Our target was KhpA, a small bacterial RNA-binding protein, shown here as a sequence that may be one domain of it: MEQLITTIAKAIVDHPDEVKVNREEKKGEIVYTLSVHQDDIGKVIGKQGRIAKAIRTVVYAAASGKSMRVTLKIND
The binder was a nanobody, a single antibody domain of 119 residues, and it started as: EVQLVESGGGLVQPGGSLRLSCAASGRTSIIALMGWFRQAPGQEREFVALINVRSGTADYSDSAKGRFTISRDNAKNTVYLQMNSLKPEDTGVYFCAAIGRGSFAGVYWGQGTQVTVSS

Predicted structure:
Amino acid sequence: MEQLITTIAKAIVDHPDEVKVNREEKKGEIVYTLSVHQDDIGKVIGKQGRIAKAIRTVVYAAASGKSMRVTLKIND
Amino acid sequence: EVQLVESGGGLVQPGGSLRLSCAASGRTSIIALMGWFRQAPGQEREFVALINVRSGTADYSDSAKGRFTISRDNAKNTVYLQMNSLKPEDTGVYFCAAIGRGSFAGVYWGQGTQVTVSS
């Protein structure tokens, strides 16, 4: 999952070396936090949040069939 | 404003191979990634493979790793999924997906192509 989120973010941003994904497990939930270069925050969110929504759509589909709820946060 | 059309699905015996194609049209310059998802009857859609169209870096699900290969022909705006050592568990509808960036960002889906692995 971290690698998938990383692959997606690196394709979108201008500073792929600054892409970081943190995984945290809390009470039956897995939270992935995506961090990017300050100048790339807008690219990862996108106009009207469309990029953030697209990333979550793909991540949710990739987590399909797992027993735990998966959440993606963008650290801005 | 990206259209995706899958092809190459069919019926194969266990252990067989298939190559899926997904042709992109429209605003293809916005595409950052392309890949494949699949859905078996009564199941949720499952990640299979994804490729960065510029770098060629690929990522695979655990079930696909070692058996499937994603590739891209940039001149044709087409991605392929070479599926080897097919199992009945691989049966499902395979959807092409594209992730765009910039003003036309979003996830674009194809209509799907059926893959059936049965003796």

Residues in both chains were numbered straight along the sequence as shown, not by an antibody scheme. Every structure in this talk was modelled, and every binding effect was predicted from those modelled interfaces; nothing was measured at the bench.

The target's site was mostly helical and mostly greasy. L4, T7, I8, A11 and I12 lined one part of it, and I51, A54, T57, V58, A61 and A62 lined another, with the positive side chains of K10, K43 and R50 among them.

In the starting model, the binder met this surface with nonpolar side chains. From CDR1, A32 and L33 covered T7, I8 and A11. Framework residues F37 and F47 rested against V58, A61, A62 and L4. L50 in CDR2 touched I8, while I99, A105 and V107 in CDR3 lay along V58, I51 and A54. Two polar contacts joined in: E44 hydrogen-bonded to the target's S64, and the side chain of D59 hydrogen-bonded to the backbone of L4.

Substitutions were tried one at a time, each on the best design so far, which I'll call the reference.

Candidate 1: R101->M

With R101->M, in CDR3, predicted binding was improved. R101 had made only loose contact with the target's A11, I12 and I51. M101 settled firmly against I12 and I51, although L33 gave up its contact with T7. An uncharged, flexible side chain probably suited this greasy patch better than a charged one. M101 was carried forward into the reference.

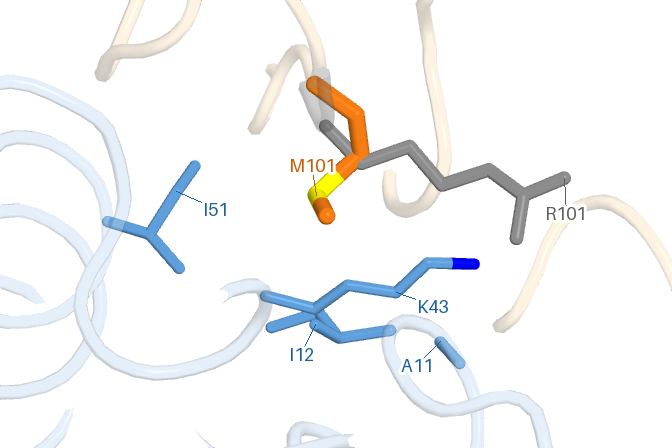
R101->M in close-up, with the old side chain in gray, the new one in orange and the target's A11, I12, K43 and I51 in blue. Dashes in these pictures mark polar contacts in a single prediction; only those that persist from model to model count as bonds in the text.

Candidate 2: G106->F

The substitution G106->F, also in CDR3, was expected to hurt binding badly. G106 had no side chain to offer and only grazed I51 and A54. The model could not place F106 against the target with any confidence. The likely reason is size: a large aromatic ring replaced a single hydrogen where the loop ran close to the helix. The reference kept its glycine.

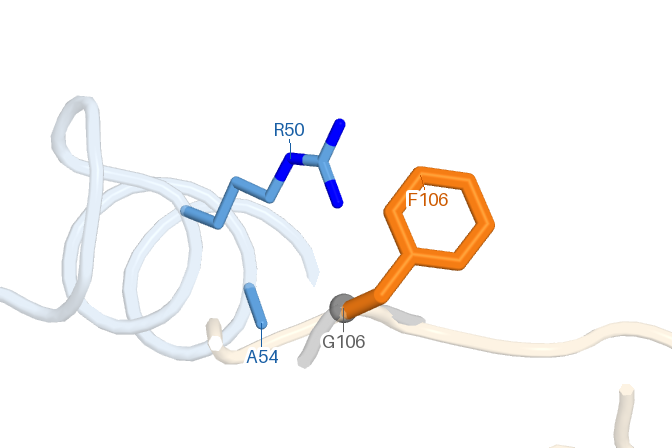
G106->F in close-up, the variant laid onto the earlier design's pose, with target residues R50 and A54.

Candidate 3: L50->V

L50->V, in CDR2, was expected to help. By this stage L50 was touching both L4 and I8 on the target; V50 held on to L4 alone, and D59 lost its packing against L4. So the modelled interaction got stronger while the listed contacts got fewer, and the contacts don't explain that. Perhaps the smaller nonpolar side chain was simply easier to fit. V50 joined M101 in the reference.

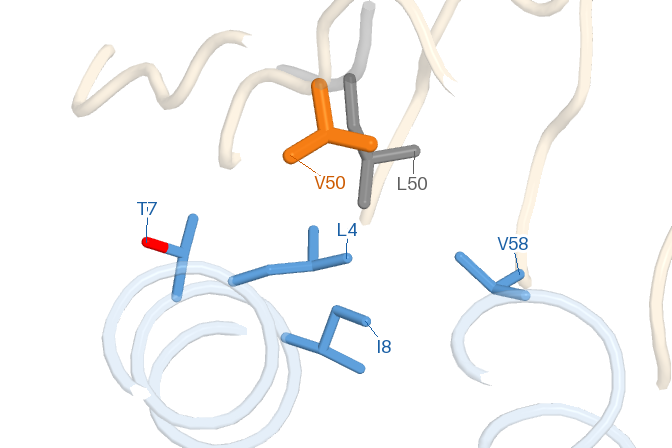
L50->V in close-up, with target residues L4, T7, I8 and V58.

Candidate 4: R54->D

For R54->D, in CDR2, predicted binding was reduced. R54 had brushed K10, A11 and V13, and D54 made no steady contact with the target. On paper, a negative charge near K10 sounds attractive, but the shorter side chain probably didn't reach. Contacts shifted elsewhere too: A32, V50 and I99 lost some, while F47, D59 and M101 gained some. The reference stayed as it was.

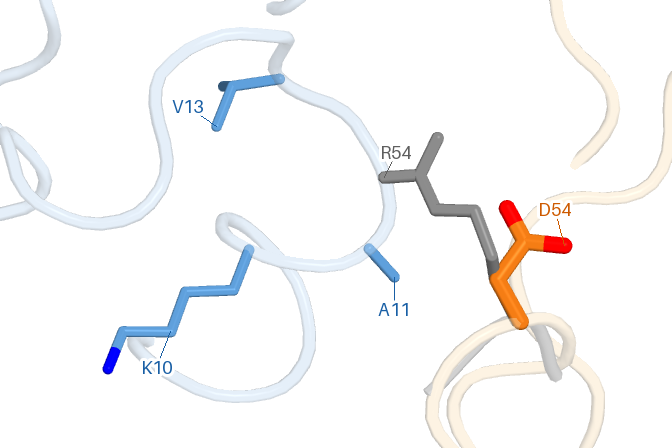
R54->D in close-up, with target residues K10, A11 and V13.

Candidate 5: G106->S

Back at position 106, G106->S left predicted binding essentially unchanged. Glycine's light touch on I51 and A54 became an equally light touch on A54 alone. Serine is among the smallest side chains, which may be why it was tolerated here. With no predicted gain, glycine stayed in the reference.

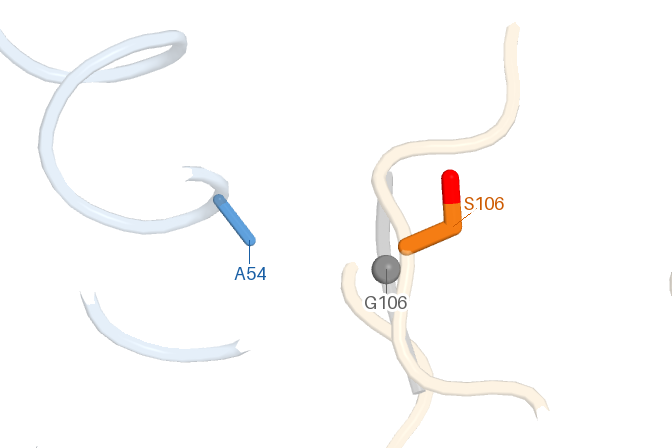
G106->S in close-up, with target residue A54.

Candidate 6: I99->M

The CDR3 substitution I99->M made the modelled interaction weaker. I99 had rested on A54 and V58. M99 kept A54, lost V58, and reached I8, I12 and I55 instead. That was a longer contact list with a poorer predicted result, so counting neighbours would have misled us. The compact, branched isoleucine may have filled this spot better than a longer, floppier chain. I99 was retained.

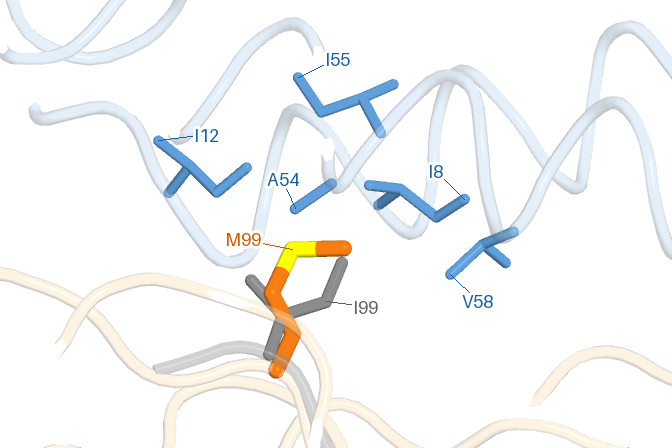
I99->M in close-up, with target residues I8, I12, A54, I55 and V58.

Candidate 7: M101->Y

M101->Y revisited the methionine carried forward earlier, and it was predicted to be far worse than the reference. M101 had packed against I12 and I51; Y101 only skimmed I51. L33 regained T7 and V107 picked up V58, but those gains did not rescue the prediction. The rigid, bulky ring probably could not settle where the flexible methionine had. M101 stayed.

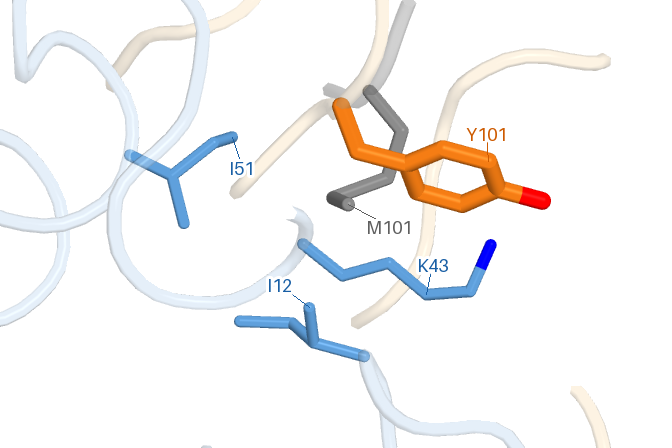
M101->Y in close-up, with target residues I12, K43 and I51.

Candidate 8: N52->M

N52->M, in CDR2, brought a large predicted loss. N52 had sat against the target's A11, whereas M52 had no reliably modelled contact at all. This is a useful warning, because a greasy side chain facing a greasy surface did not pay off here. Methionine is longer than asparagine and cannot hydrogen-bond as it does, and either difference could be responsible. The reference kept N52.

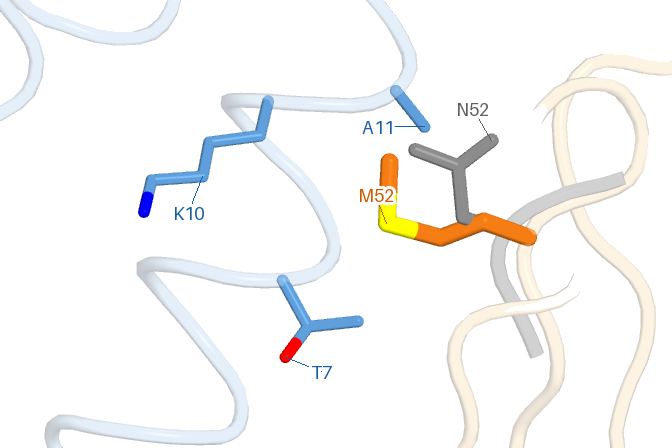
N52->M in close-up, with target residues T7, K10 and A11.

Candidate 9: M101->S

At position 101 once more, M101->S was expected to hurt, though not as severely as tyrosine had. The firm packing on I12 and I51 shrank to a faint touch on I51. Serine is short and polar, so it probably offered those two isoleucines too little nonpolar surface. Methionine remained in the reference.

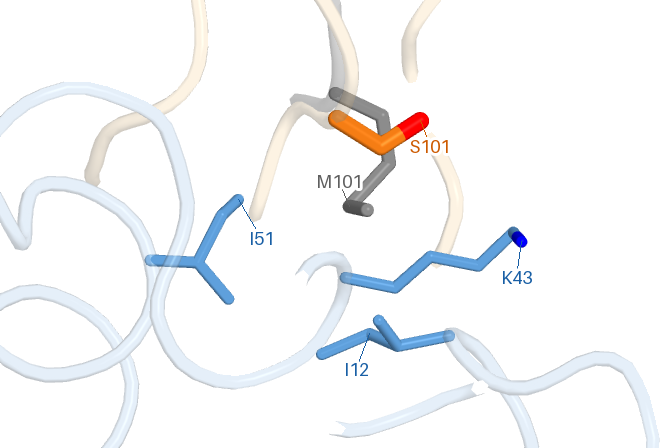
M101->S in close-up, with target residues I12, K43 and I51.

Candidate 10: V107->W

V107->W, near the end of CDR3, was predicted to reduce binding sharply. V107 had packed on A54 and T57. W107 kept both and added V58, and elsewhere the binder's D62 formed a salt bridge with the target's K66. Yet V50 lost L4 and I99 lost V58. The local contacts looked richer, so they don't account for the drop; the sheer bulk of tryptophan is a reasonable suspect. V107 stayed in place.

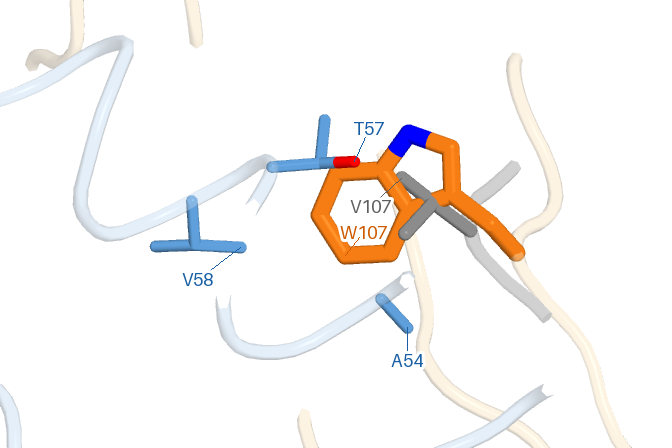
V107->W in close-up, with target residues A54, T57 and V58.

Candidate 11: I99->T

With I99->T, predicted binding was again much reduced. I99 had been holding A54 and V58, and T99 had no confidently placed contact with either. Threonine is branched like isoleucine, but it is smaller and carries a polar hydroxyl. Losing nonpolar surface against a nonpolar patch is the probable cause. The isoleucine was kept.

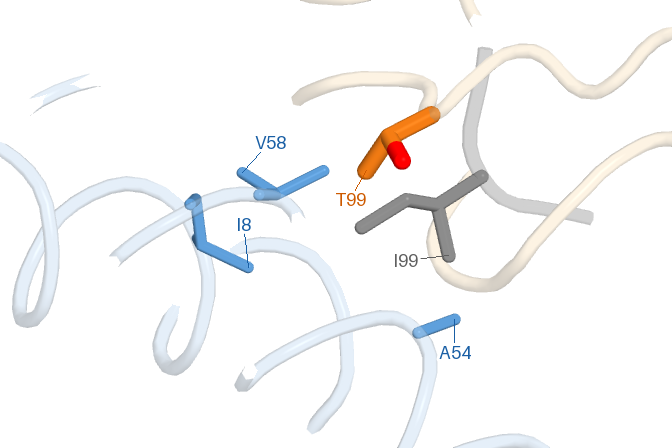
I99->T in close-up, with target residues I8, A54 and V58.

Candidate 12: D59->R

D59->R, in CDR2, was expected to hurt severely. The D59 side chain had packed on Q3 and T7 and hydrogen-bonded to the backbone of L4. R59 still packed on Q3 and T7, but the hydrogen bond was gone. The substitution also put a much larger, positively charged side chain in place of a small negative one, and that change in size and charge is the likelier culprit. D59 stayed in the reference.

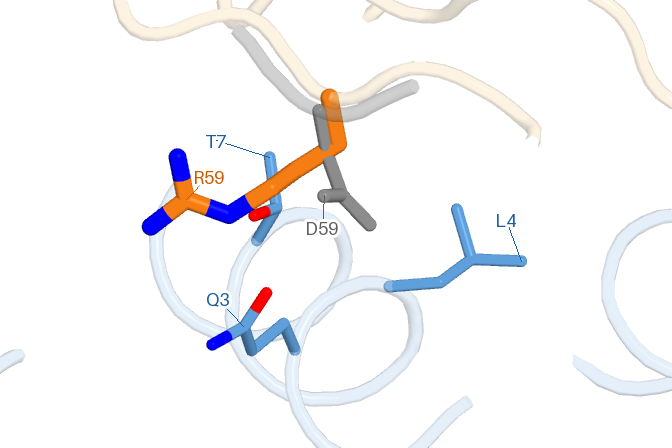
D59->R in close-up, with target residues Q3, L4 and T7.

Candidate 13: T57->L

T57->L, also in CDR2, scarcely moved the prediction. The binder's T57 had lightly touched the target's T7, and L57 did the same while also grazing K10. A residue this loosely engaged probably had little influence either way. The reference went on with T57.

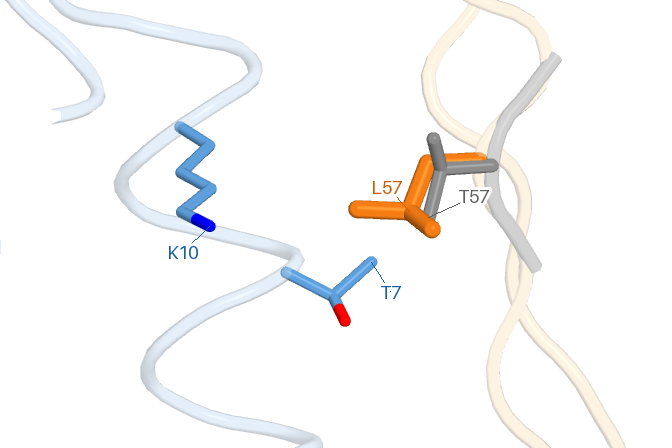
T57->L in close-up, with target residues T7 and K10.

Candidate 14: L33->T

In CDR1, L33->T weakened the modelled interaction. L33 had covered I8 and A11, and T33 kept only I8. There was some compensation: F37 picked up A62, and the side chain of E44 hydrogen-bonded to the backbone of G65. It wasn't enough. A smaller, more polar side chain probably gave up useful nonpolar contact with the helix. Leucine was retained.

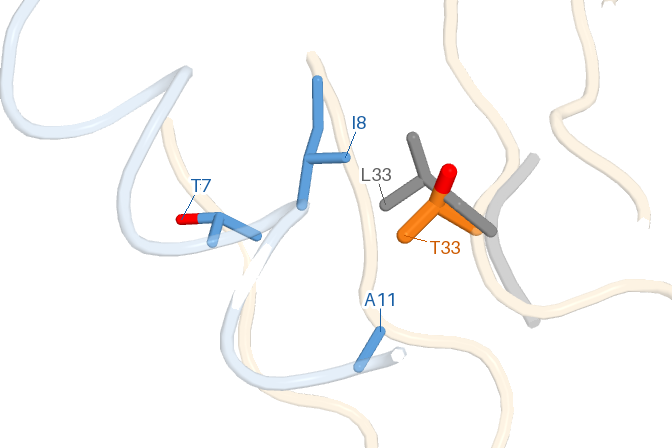
L33->T in close-up, with target residues T7, I8 and A11.

Candidate 15: A32->L

Next door, A32->L was predicted to be far worse than the reference. Small A32 had sat against A11, while L32 moved its contact to I12. The disturbance spread: F37 lost A61, F47 lost A62 and V50 lost L4, even as D59 gained a hydrogen bond to T7. The extra bulk likely crowded a tight spot and upset its neighbours. A32 stayed.

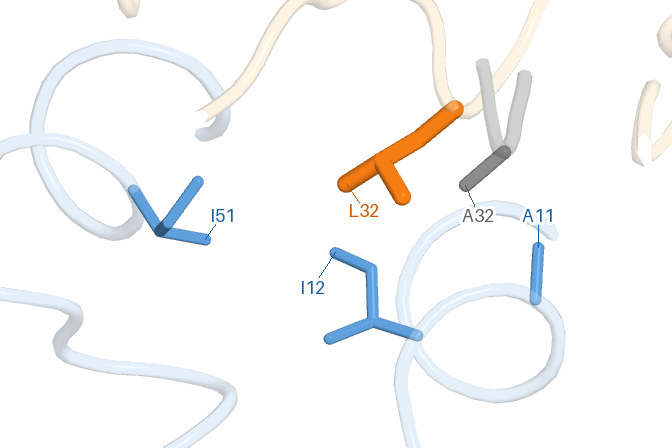
A32->L in close-up, with target residues A11, I12 and I51.

Candidate 16: G106->Q

G106->Q reduced predicted binding. Q106 only grazed A54, much as glycine had, and V107 gained contact with V58. Nothing in the contacts looked damaging, so size is again the best guess: glutamine is considerably larger than the serine that had been tolerated. Glycine remained.

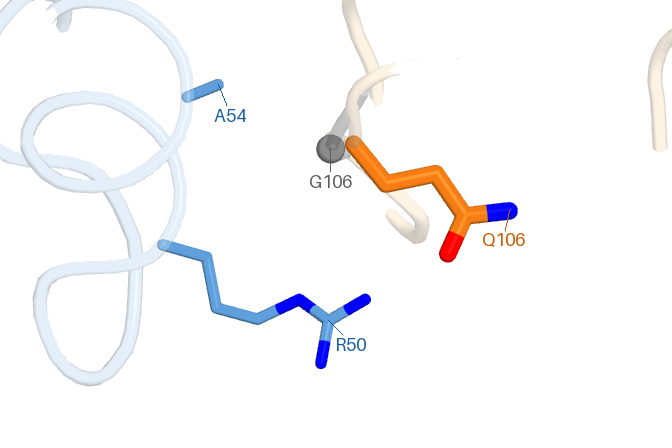
G106->Q in close-up, with target residues R50 and A54.

Candidate 17: G106->L

G106->L was expected to cost a great deal of binding. As with phenylalanine, the model gave L106 no dependable contact with the target. Being nonpolar did not help leucine beside A54 and I51, which fits the idea that this position had little room for a sizeable side chain. The reference held on to G106.

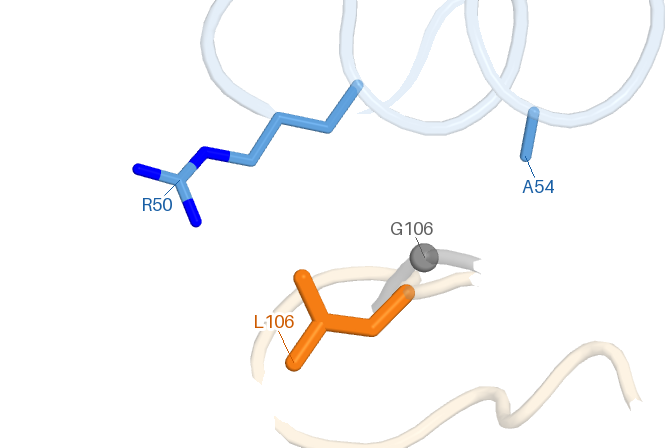
G106->L in close-up, with target residues R50 and A54.

Candidate 18: V107->M

V107->M was predicted to improve binding by a wide margin. M107 packed on A54 and T57, exactly the residues V107 had touched. Around it, F47 gained V58 and A61 and D59 gained L4, while V50 lost L4 and I99 lost V58. The contacts only partly explain so large a gain. Methionine's flexible, nonpolar chain may have fitted where the rigid rings of tryptophan did not. M107 entered the reference alongside M101 and V50.

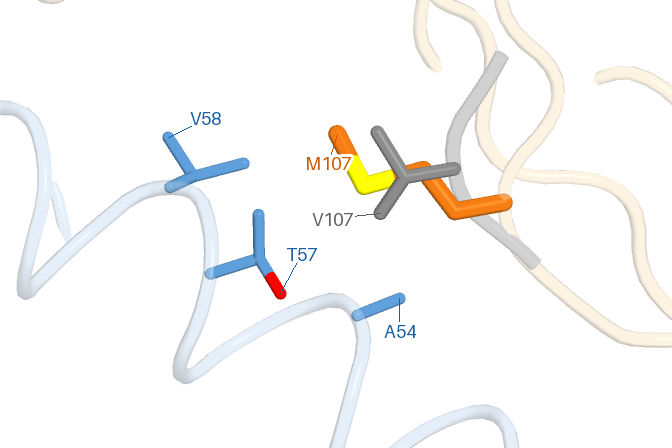
V107->M in close-up, with target residues A54, T57 and V58.

Candidate 19: D59->N

On that updated reference, D59->N left predicted binding about level. D59 had packed on Q3 and L4 and hydrogen-bonded to the backbone of L4. N59 packed on L4 and T7, with no hydrogen bond listed. Asparagine is nearly the same size as aspartate but neutral, so the negative charge was probably not essential. D59 was kept.

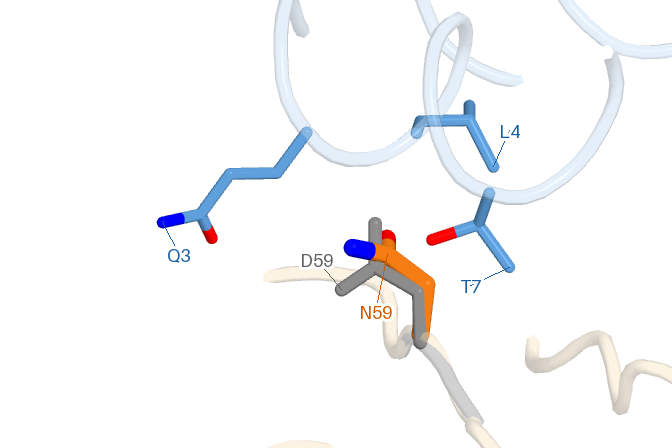
D59->N in close-up, with target residues Q3, L4 and T7.

Where the reference ended up

The overall best was the reference from candidate 18, carrying L50->V, R101->M and V107->M, and it was predicted to bind far better than the starting design: EVQLVESGGGLVQPGGSLRLSCAASGRTSIIALMGWFRQAPGQEREFVAVINVRSGTADYSDSAKGRFTISRDNAKNTVYLQMNSLKPEDTGVYFCAAIGMGSFAGMYWGQGTQVTVSS

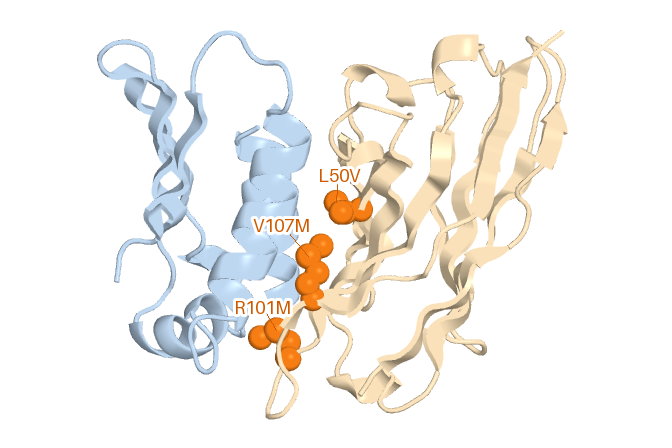
The whole final complex, with the target in pale blue, the binder in pale orange and the side chains that differ from the start as orange spheres.

What this target wants from a binder

The predictions favored a nonpolar binder surface laid over the target's helices, with the side chain at each position chosen for size as much as for greasiness.

CDR3 did much of the work. At 101, against I12, K43 and I51, methionine was favored over arginine, serine and tyrosine. At 107, against A54 and T57, methionine beat valine, and tryptophan fared badly. At 99, isoleucine on A54 was preferred to both methionine and threonine. At 106, the advice is to stay small: glycine and serine were level, glutamine was worse, and leucine and phenylalanine were much worse.

In CDR1, the predictions favored leucine at 33, over I8 and A11, and a small alanine at 32. In CDR2, asparagine at 52 suited A11 better than methionine did. Position 59 accepted aspartate or asparagine but not arginine, so a small polar side chain looks sensible there, and the hydrogen bond to L4 looks dispensable. Valine at 50 was preferred to leucine, though it had no listed contact in the final model, so its benefit remains unexplained. Position 57 hardly mattered, and aspartate at 54 is best avoided.

F37, F47 and A105 also carried contacts in the final model, with V58, A61, A62, L4 and I51. They were never substituted, so keeping them is prudent rather than proven.

The broader caution is that more contacts did not reliably mean better predicted binding. Bulky residues were poor choices at 32, 106 and 107, even where they touched more of the target.